# Binding an aromatic patch ringed by arginines

A surface that mixes aromatic rings with arginines makes two demands of a binder. The rings need close, nonpolar cover, while the charged groups and exposed backbone beside them need hydrogen-bond partners or access to water. That was the problem facing a nanobody on the nickel-type superoxide dismutase maturation protease from Candidatus Terrybacteria.

The target sequence: MLRRFRVEGHSMEPCFRWGDRVLVERWSFTKRWPREGEVVAVRHPFRRERVLIKRVACVWEDGQCFVIGENPSDSHDSRHFGAVQREDVIGRVWFRY

The starting nanobody: EVQLLESGGGLVQPGGSLRLSCAASGRTFSRYSMGWFRQAPGKGREFVATILSSNGRTYYGDSVKGRFTISRDNSKNTAYLQMNSLRAEDTAVYYCAAIDSSRSYDDSGVAKAYWGQGTQVTVSS

In silico complex, binder last:
């Protein structure tokens, strides 16, 4: 599965800027959990229509991911809504196009 | 470190076919996943197709699935895009990309893509 997303907001600056286009893949996560340092697309746990691009800060033993924006002072992330469940991890950001 | 040169673009009638080629120079072509992207005037770059270096699996954008086929020939350091049943909305500059899959786990989480200069495809009656 390969999905395209467009970055909105400033939470991942300087790595990603508003308007950047990314491909997100799930094939890496068919055999393993996300790892610390990977950039992932996640579904917002309370606003399920919202997709967020964030960096994995840590991963629990059950596969839950604590995700943080690259720009911490301007990021709505797991510091606010807690760890993301495995089923809400859409995939890993592959590259920007 | 890879350099890419697209070819095969041109003017074609609706319903026609074209085959694009992407010749790669530099080392280790087989290591790169290859992709095709396109950009029409005034629009952002659109994903068209990719073929993975690891297992050869292919993925297509929704607007081209069933009409376009990506392939590669590692012995010729070349990727191809066969475009069938062309439509006016396929008119764009088509870009080849090479993605260094070996950096996907050690990078800051994002792989580097190398881009060609583009080849124009125009579908017009």
């Amino acid at each position: 599965m390969l999905r395209r997303f467009r970055v909105e907001g400033h939470s991942m600056e300087p790595c990603f800027r508003w308007g950047d286009r990314v491909l997100v893949e799930r094939w890496s996560f068919t055999k393993r959990w996300p790892r610390e340092g990977e950039v992932v697309a996640v579904r917002h746990p309370f606003r399920r229509e919202r997709v967020l691009i964030k960096r994995v800060a840590c991963v629990w033993e059950d596969g839950q991911c604590f995700v943080i924006g690259e720009n911490p002072s301007d990021s709505h992330d797991s510091r606010h809504f807690g760890a993301v469940q495995r089923e809400d991890v859409i995939g890993r950001v592959w590259f920007r196009y | 470190e890879v350099q890419l040169l697209e070819s095969g673009g041109g003017l074609v009638q609706p319903g026609g076919s074209l085959r694009l080629s992407c010749a790669a120079s530099g080392r280790t072509f087989s290591r790169y996943s290859m992709g095709w992207f396109r950009q029409a005037p005034g629009k952002g770059r659109e994903f068209v197709a990719t073929i993975l270096s690891s297992n050869g699996r292919t993925y297509y954008g929704d607007s081209v699935k069933g009409r376009f086929t990506i392939s590669r020939d590692n012995s010729k350091n070349t990727a191809y895009l066969q475009m069938n049943s062309l439509r006016a909305e396929d008119t764009a500059v088509y870009y080849c990309a090479a993605i260094d899959s070996s950096r996907s786990y050690d990078d800051s989480g994002v792989a580097k893509a190398y881009w060609g200069q583009g080849t124009q495809v125009t579908v017009s009656s």

All structures and outcomes here were computed, not measured. Residues are numbered sequentially along each chain, without an antibody numbering scheme.

In the starting model, target Trp94 and Phe95 sat side by side on a strand. Binder Ser33, Thr50, Leu52, Ile99 and Ala111, drawn from all three binding loops (CDR1, CDR2 and CDR3), gathered around the tryptophan. The binder's framework reached target Leu2, Leu23, Phe95 and Tyr97. Each variant was made from the working design, meaning the best one up to that point.

## The loops around target Trp94

L52G + V110I yielded a binder predicted to grip the target less firmly than the starting design. In CDR2, Leu52 had rested against target Trp27 and Trp94, and glycine reached neither. In CDR3, Ile110 kept valine's contacts with target Phe16 and Phe95 and added Val39 and Val93. Uncovering the tryptophans may have cost more than the extra packing returned.

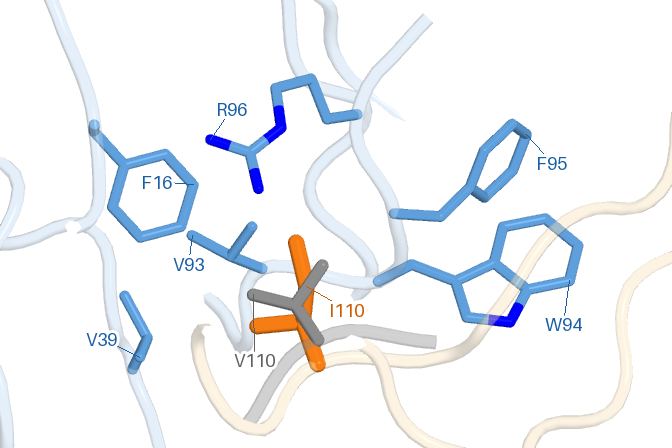
V110I near target Phe16, Val39, Val93 and Phe95, with the old side chain in gray, the new one in orange and the target in blue. Each close-up shows one of several predicted models, with close polar atoms joined by dashes; only those that persist from model to model count as bonds in the text.

With S104P + A111S, predicted affinity improved. Binder Ser111 preserved alanine's packing and backbone hydrogen bond with target Trp94, and added a hydrogen bond to target Arg92. The backbone of binder Pro104 bonded to the same arginine, whereas Ser104 had lacked a steady partner. Binder Gly109 also paired its backbone with target Val39. Proline may have steadied CDR3 while the hydroxyl supplied a polar partner, but their contributions could not be separated. Both swaps entered the working design.

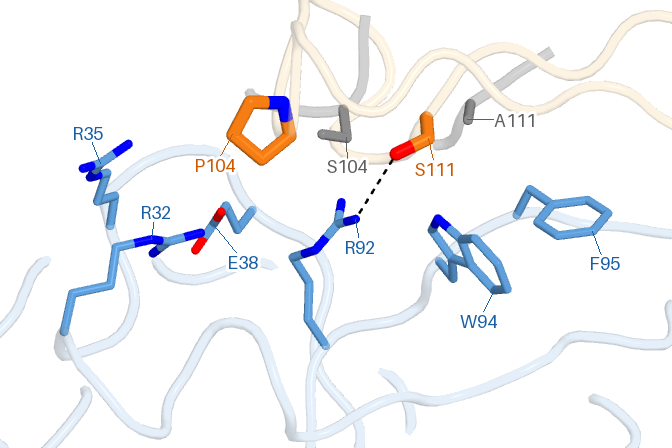
S104P and A111S near target Arg35, Glu38, Arg92 and Trp94.

S33T + P104L + G109H left the binder on par with the working design in modelled binding. The pose, however, changed. Binder position 33 moved from target Trp94 to Phe95, and Leu104 left target Arg92 for Arg4, Leu23, Phe95 and Tyr97. The backbone at binder position 109 bonded to target Arg4 instead of Val39. This different arrangement offered no clear advantage and was not kept.

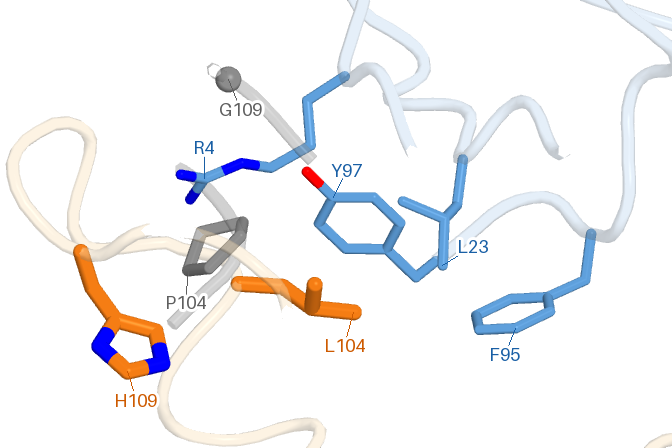
P104L and G109H near target Arg4, Leu23, Phe95 and Tyr97, with the old binder laid onto the new pose.

L52G + D107Q + K112E gave a far looser predicted grip. Beforehand, binder Leu52 had covered target Trp27 and Trp94, Asp107 had grazed target Arg55, and Lys112 had made no lasting contact. The variant could not be placed reliably on the target, so there were no new contacts to explain the drop.

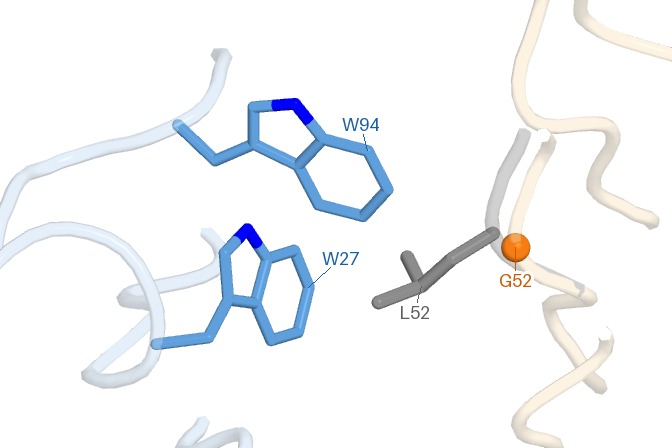
L52G beside target Trp27 and Trp94.

Computed affinity was compromised by L52G + D106G + D107Q. Binder position 106 had no steady partner before or after, while Gln107 gained a backbone hydrogen bond to target Arg55. Binder Gly52 again gave up target Trp27 and Trp94. That loss was the likeliest cause, although a glycine at 106 could also have loosened CDR3.

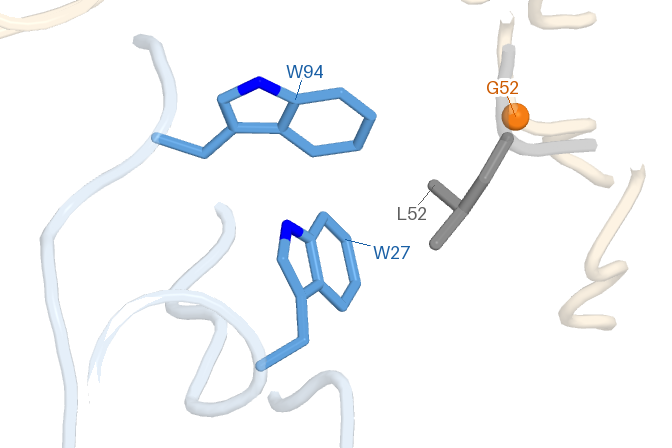
The L52G swap, with target Trp27 and Trp94 drawn.

T50I + Y105E made the binder inferior to the working design in predicted binding. In CDR2, Ile50 extended threonine's packing on target Trp94 to include Phe95. In CDR3, Glu105 lost the tyrosine's contacts with target Arg35 and Glu38, and the hydrogen bonds from binder Gly109 and Ser111 to target Val39 and Arg92 disappeared. An acid may have been unwelcome near Glu38, despite the surrounding arginines.

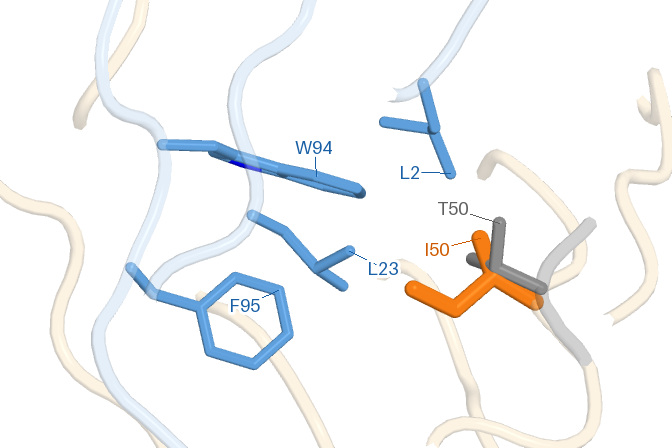
T50I near target Leu2, Leu23, Trp94 and Phe95.

S33T + I99V + P104R was predicted to hold the target far less firmly. Binder Thr33 still met target Trp94, and the smaller Val99 still met Trp94 and Phe95. Binder Arg104, though, lost proline's backbone bond to target Arg92, and Leu52 slipped off target Trp94. A flexible, positive residue plausibly suited this arginine-rich edge poorly, and thinner packing at 99 may have added to the loss.

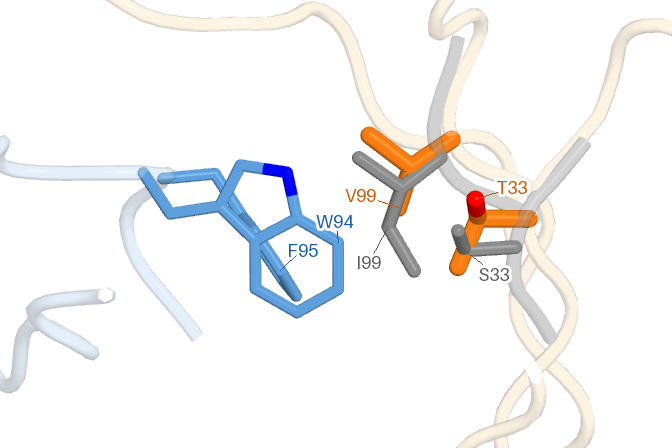
S33T and I99V beside target Trp94 and Phe95.

Predicted affinity rose with S33H + A113V. Neither position changed partners: binder His33 in CDR1 lay against target Trp94, and Val113 in CDR3 against target Phe95. Both side chains were larger than those they replaced, so they may have filled the space around the rings more snugly. Binder Tyr105 lost touch with target Arg35 along the way. The pair was carried forward.

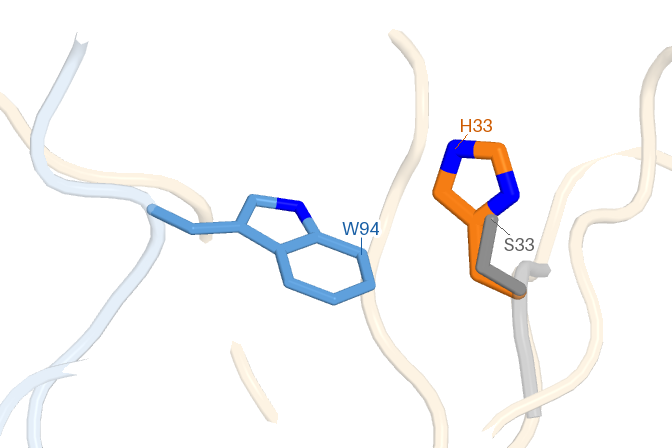
S33H beside target Trp94.

## CDR3 and the target's Arg92 strand

Y59F + V110I + S111D was expected to leave the binder inferior to the working design. Binder Phe59 added target Met1 to the tyrosine's contacts, Ile110 added target Phe16 and Trp94, and Asp111 turned serine's hydrogen bond with target Arg92 into a salt bridge. These gains did not explain the result. Binder Tyr105 and Trp115 lost their packing against target Glu38 and Phe95, hinting at crowding, and stripping water from aspartate may also have been costly.

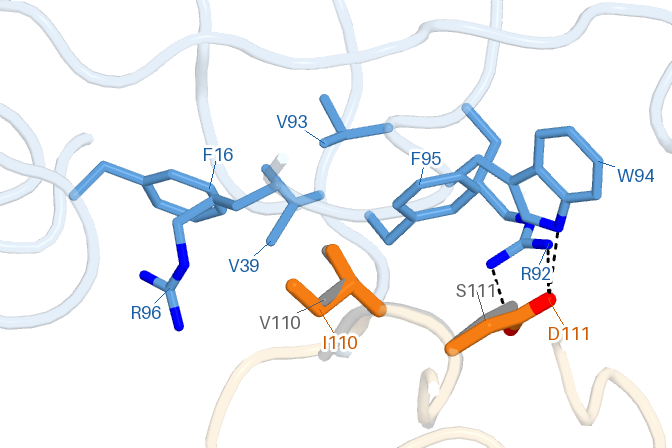
V110I and S111D near target Phe16, Val39, Arg92 and Trp94.

H33S + S111A, which restored two starting residues, loosened the modelled grip. Binder Ser33 and Ala111 both still touched target Trp94, but alanine had no hydroxyl to offer target Arg92. Binder Val110 also shifted from target Val39 and Val93 toward Phe16. This supported keeping His33 and Ser111, without showing which mattered more.

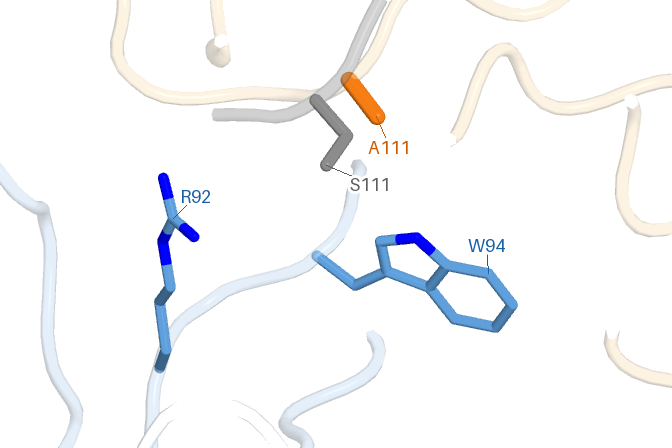
S111A beside target Arg92 and Trp94.

## The Arg55 rim and the aromatic centre

Computed affinity fell sharply with Y59E + S108R. Binder Ser108 had nestled against target Phe16 and hydrogen-bonded to Arg96. Arginine kept only the backbone bond to target Arg55 and brought its positive charge close to Arg96. In CDR2, Glu59 bonded to the backbone of target Met1 but lost the tyrosine's contact with Trp27. Repulsion and lost aromatic cover could both have contributed.

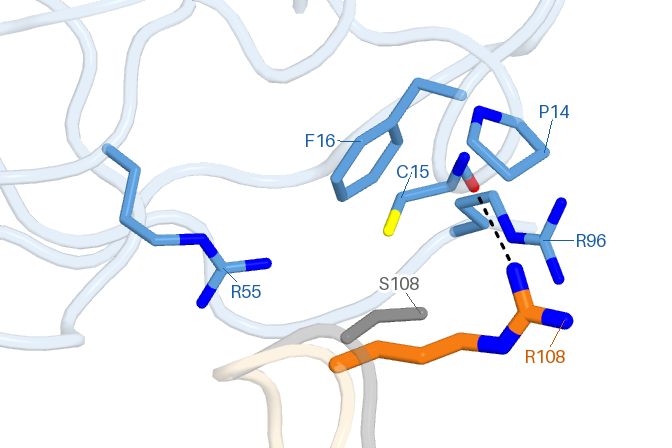
S108R near target Phe16, Arg55 and Arg96.

L52V + S108H made the binder far inferior in predicted binding. The shorter binder Val52 reached target Trp27 but no longer Trp94. Binder His108 retained the backbone bond to target Arg55 while losing serine's contacts with Phe16 and Arg96. One side chain seemed too short for its place and the other too bulky.

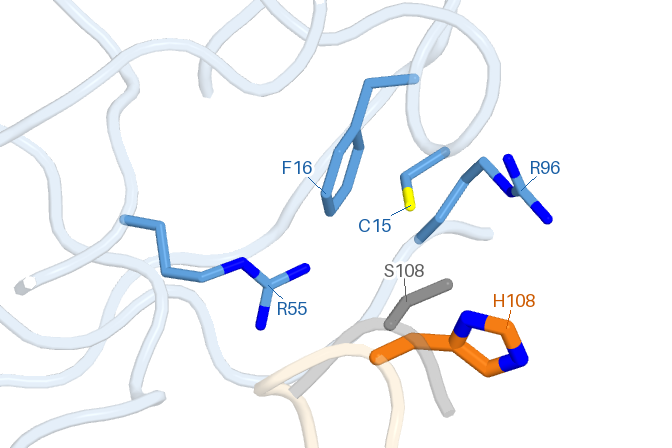
S108H near target Cys15, Phe16, Arg55 and Arg96.

H33W + V113Y yielded a binder expected to grip far less firmly. Binder His33 and Val113 had lain against target Trp94 and Phe95, and with large aromatics in their places no trustworthy pose emerged. Modest growth at these positions had been favored earlier, so overfilling was a reasonable guess, though no contacts could confirm it.

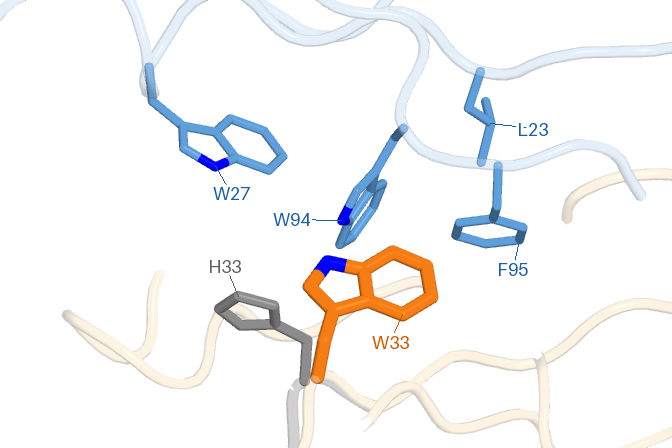
H33W near target Trp27, Trp94 and Phe95, with the variant laid onto the earlier design's pose.

Predicted affinity was badly compromised by L52F + S108Y. Binder Phe52 kept leucine's partners, target Trp27 and Trp94. Binder Tyr108 held the backbone bond to target Arg55 but traded Phe16 and Arg96 for Cys15, and binder Val110 came away from target Phe95. Bulk at 108 was again a suspect, although a poor fit of Phe52 could not be excluded.

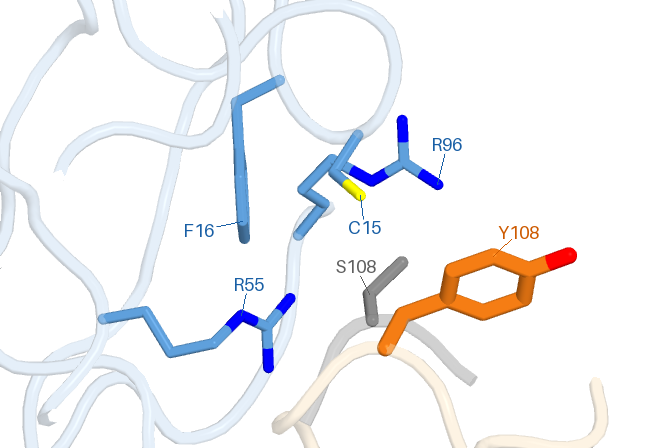
S108Y near target Cys15, Phe16, Arg55 and Arg96.

L52V + V110L + S111F left the binder far below the working design in modelled binding. The swaps altered binder Leu52 at the target tryptophans, Val110 at target Val39, Val93 and Phe95, and Ser111 at target Arg92 and Trp94. The new pose was too uncertain to interpret. A phenyl ring may simply not have fitted where the two backbones had paired.

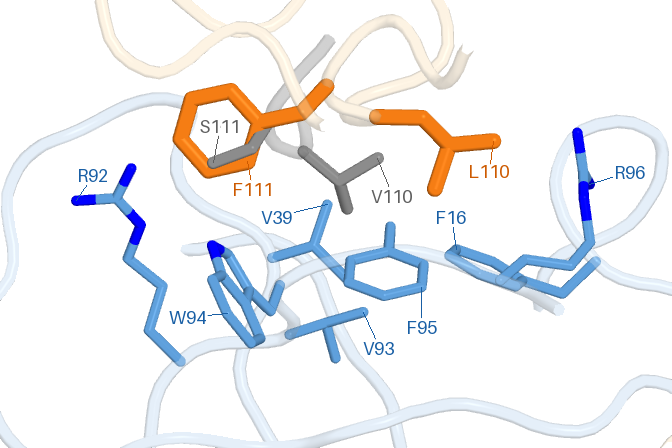
V110L and S111F near target Val39, Arg92, Trp94 and Phe95.

## The Glu38 edge and its neighbors

Y105L + S111G gave a much weaker predicted hold. Binder Tyr105 had hydrogen-bonded to target Glu38 and leaned on both Glu38 and Arg92, whereas leucine found no stable contact. Binder Gly111 kept the backbone bond to target Trp94 but lost the packing there and the bond to Arg92. A new salt bridge between binder Asp106 and target Arg96 apparently could not compensate.

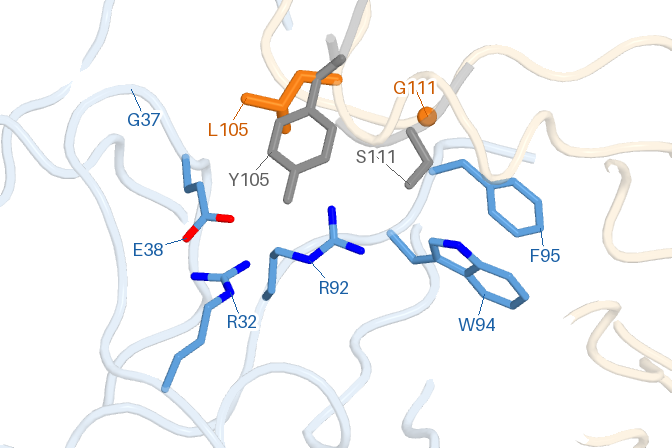
Y105L and S111G near target Glu38, Arg92 and Trp94.

With Y59W + Y105F + D107S, computed affinity improved. Binder Trp59 presented a broader ring to the same target residues, Leu2 and Trp27. Binder Phe105 gave up tyrosine's hydrogen bond and lay along target Arg35, Gly37 and Glu38, suggesting that the ring mattered more than the hydroxyl. Binder Ser107 only brushed target Arg55, where aspartate had made no steady contact. All three swaps joined the working design, their separate effects unknown.

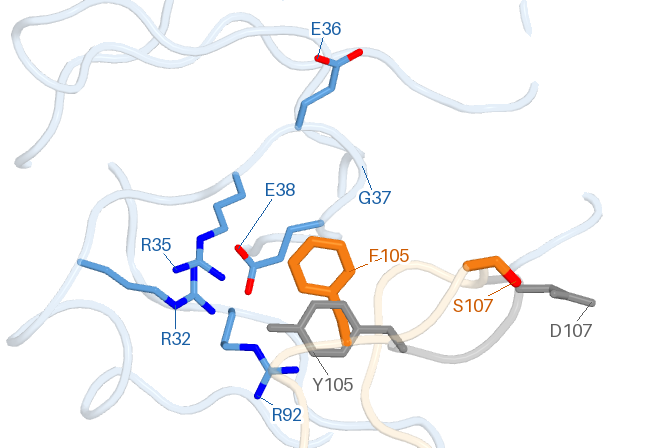
Y105F and D107S near target Arg35, Gly37 and Glu38.

F105G + S108T + G109T was predicted to make the binder far inferior. Binder Gly105 replaced the ring's packing with a backbone bond to target Arg35, and Thr108 lost the bond to target Arg55. The backbone at binder position 109 left target Val39 for Arg92, which lost its bond to binder Ser111. Removing a ring and adding branched side chains probably reshaped the loop.

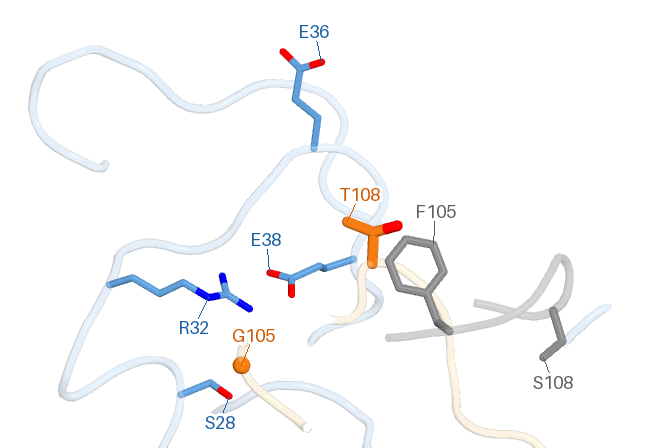
F105G and S108T near target Arg32, Glu36 and Glu38, with the old binder laid onto the new pose.

H33S + I99L produced a binder modelled to grip far less firmly. Binder His33 and Ile99 had both pressed against target Trp94, with Ile99 also meeting Phe95. No dependable pose was found, so the cause remained open. Shrinking one side chain and moving the other's branch point may have spoiled their joint fit.

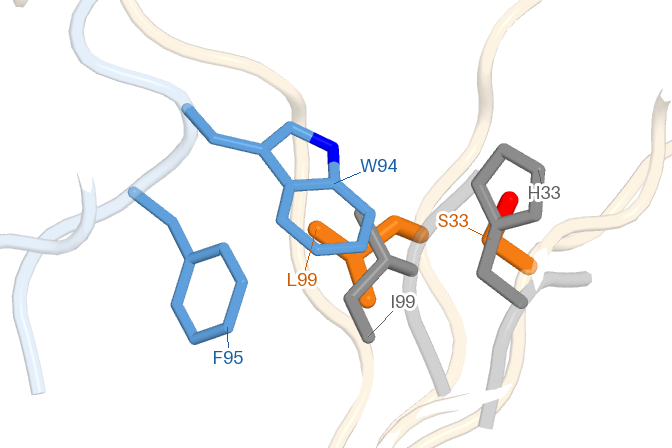
H33S and I99L beside target Trp94 and Phe95.

## The interface as a whole

The best design carried S33H + Y59W + S104P + Y105F + D107S + A111S + A113V. It was predicted to bind far better than the start, with a confidently modelled interface.

Its sequence: EVQLLESGGGLVQPGGSLRLSCAASGRTFSRYHMGWFRQAPGKGREFVATILSSNGRTWYGDSVKGRFTISRDNSKNTAYLQMNSLRAEDTAVYYCAAIDSSRPFDSSGVSKVYWGQGTQVTVSS

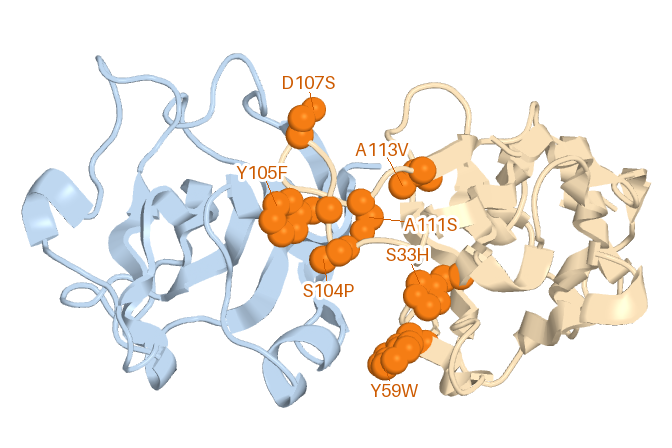
The final complex, with the target in pale blue, the binder in pale orange and the side chains that differ from the start as orange spheres.

The predictions favored close-fitting cover for target Trp94 and Phe95, supplied by binder His33, Thr50, Leu52, Ile99, Val110 and Val113. Binder aromatics extended that patch, with Trp59 against target Leu2 and Trp27. The untested framework residues Phe37, Phe47 and Trp115 together covered target Leu23, Phe95 and Tyr97, while binder Asp62 formed a salt bridge with target Arg4.

Along the polar rim, the models preferred small residues and backbone hydrogen bonds. Binder Ser108 met target Arg55, Gly109 paired with target Val39, and Ser111 linked target Arg92 and Trp94. Proline at binder position 104 and an aromatic ring at 105 completed the loop.

The predictions disfavored variants that shortened binder Leu52, enlarged 108 or 110, removed the ring at 105, replaced Ser111, or put large aromatics at 33 and 113. Variants that added arginine near the target's own arginines also fared poorly. Because swaps always came in groups, these preferences are inferences, but together they favor snug packing at the centre and undisturbed backbone pairing at the rim.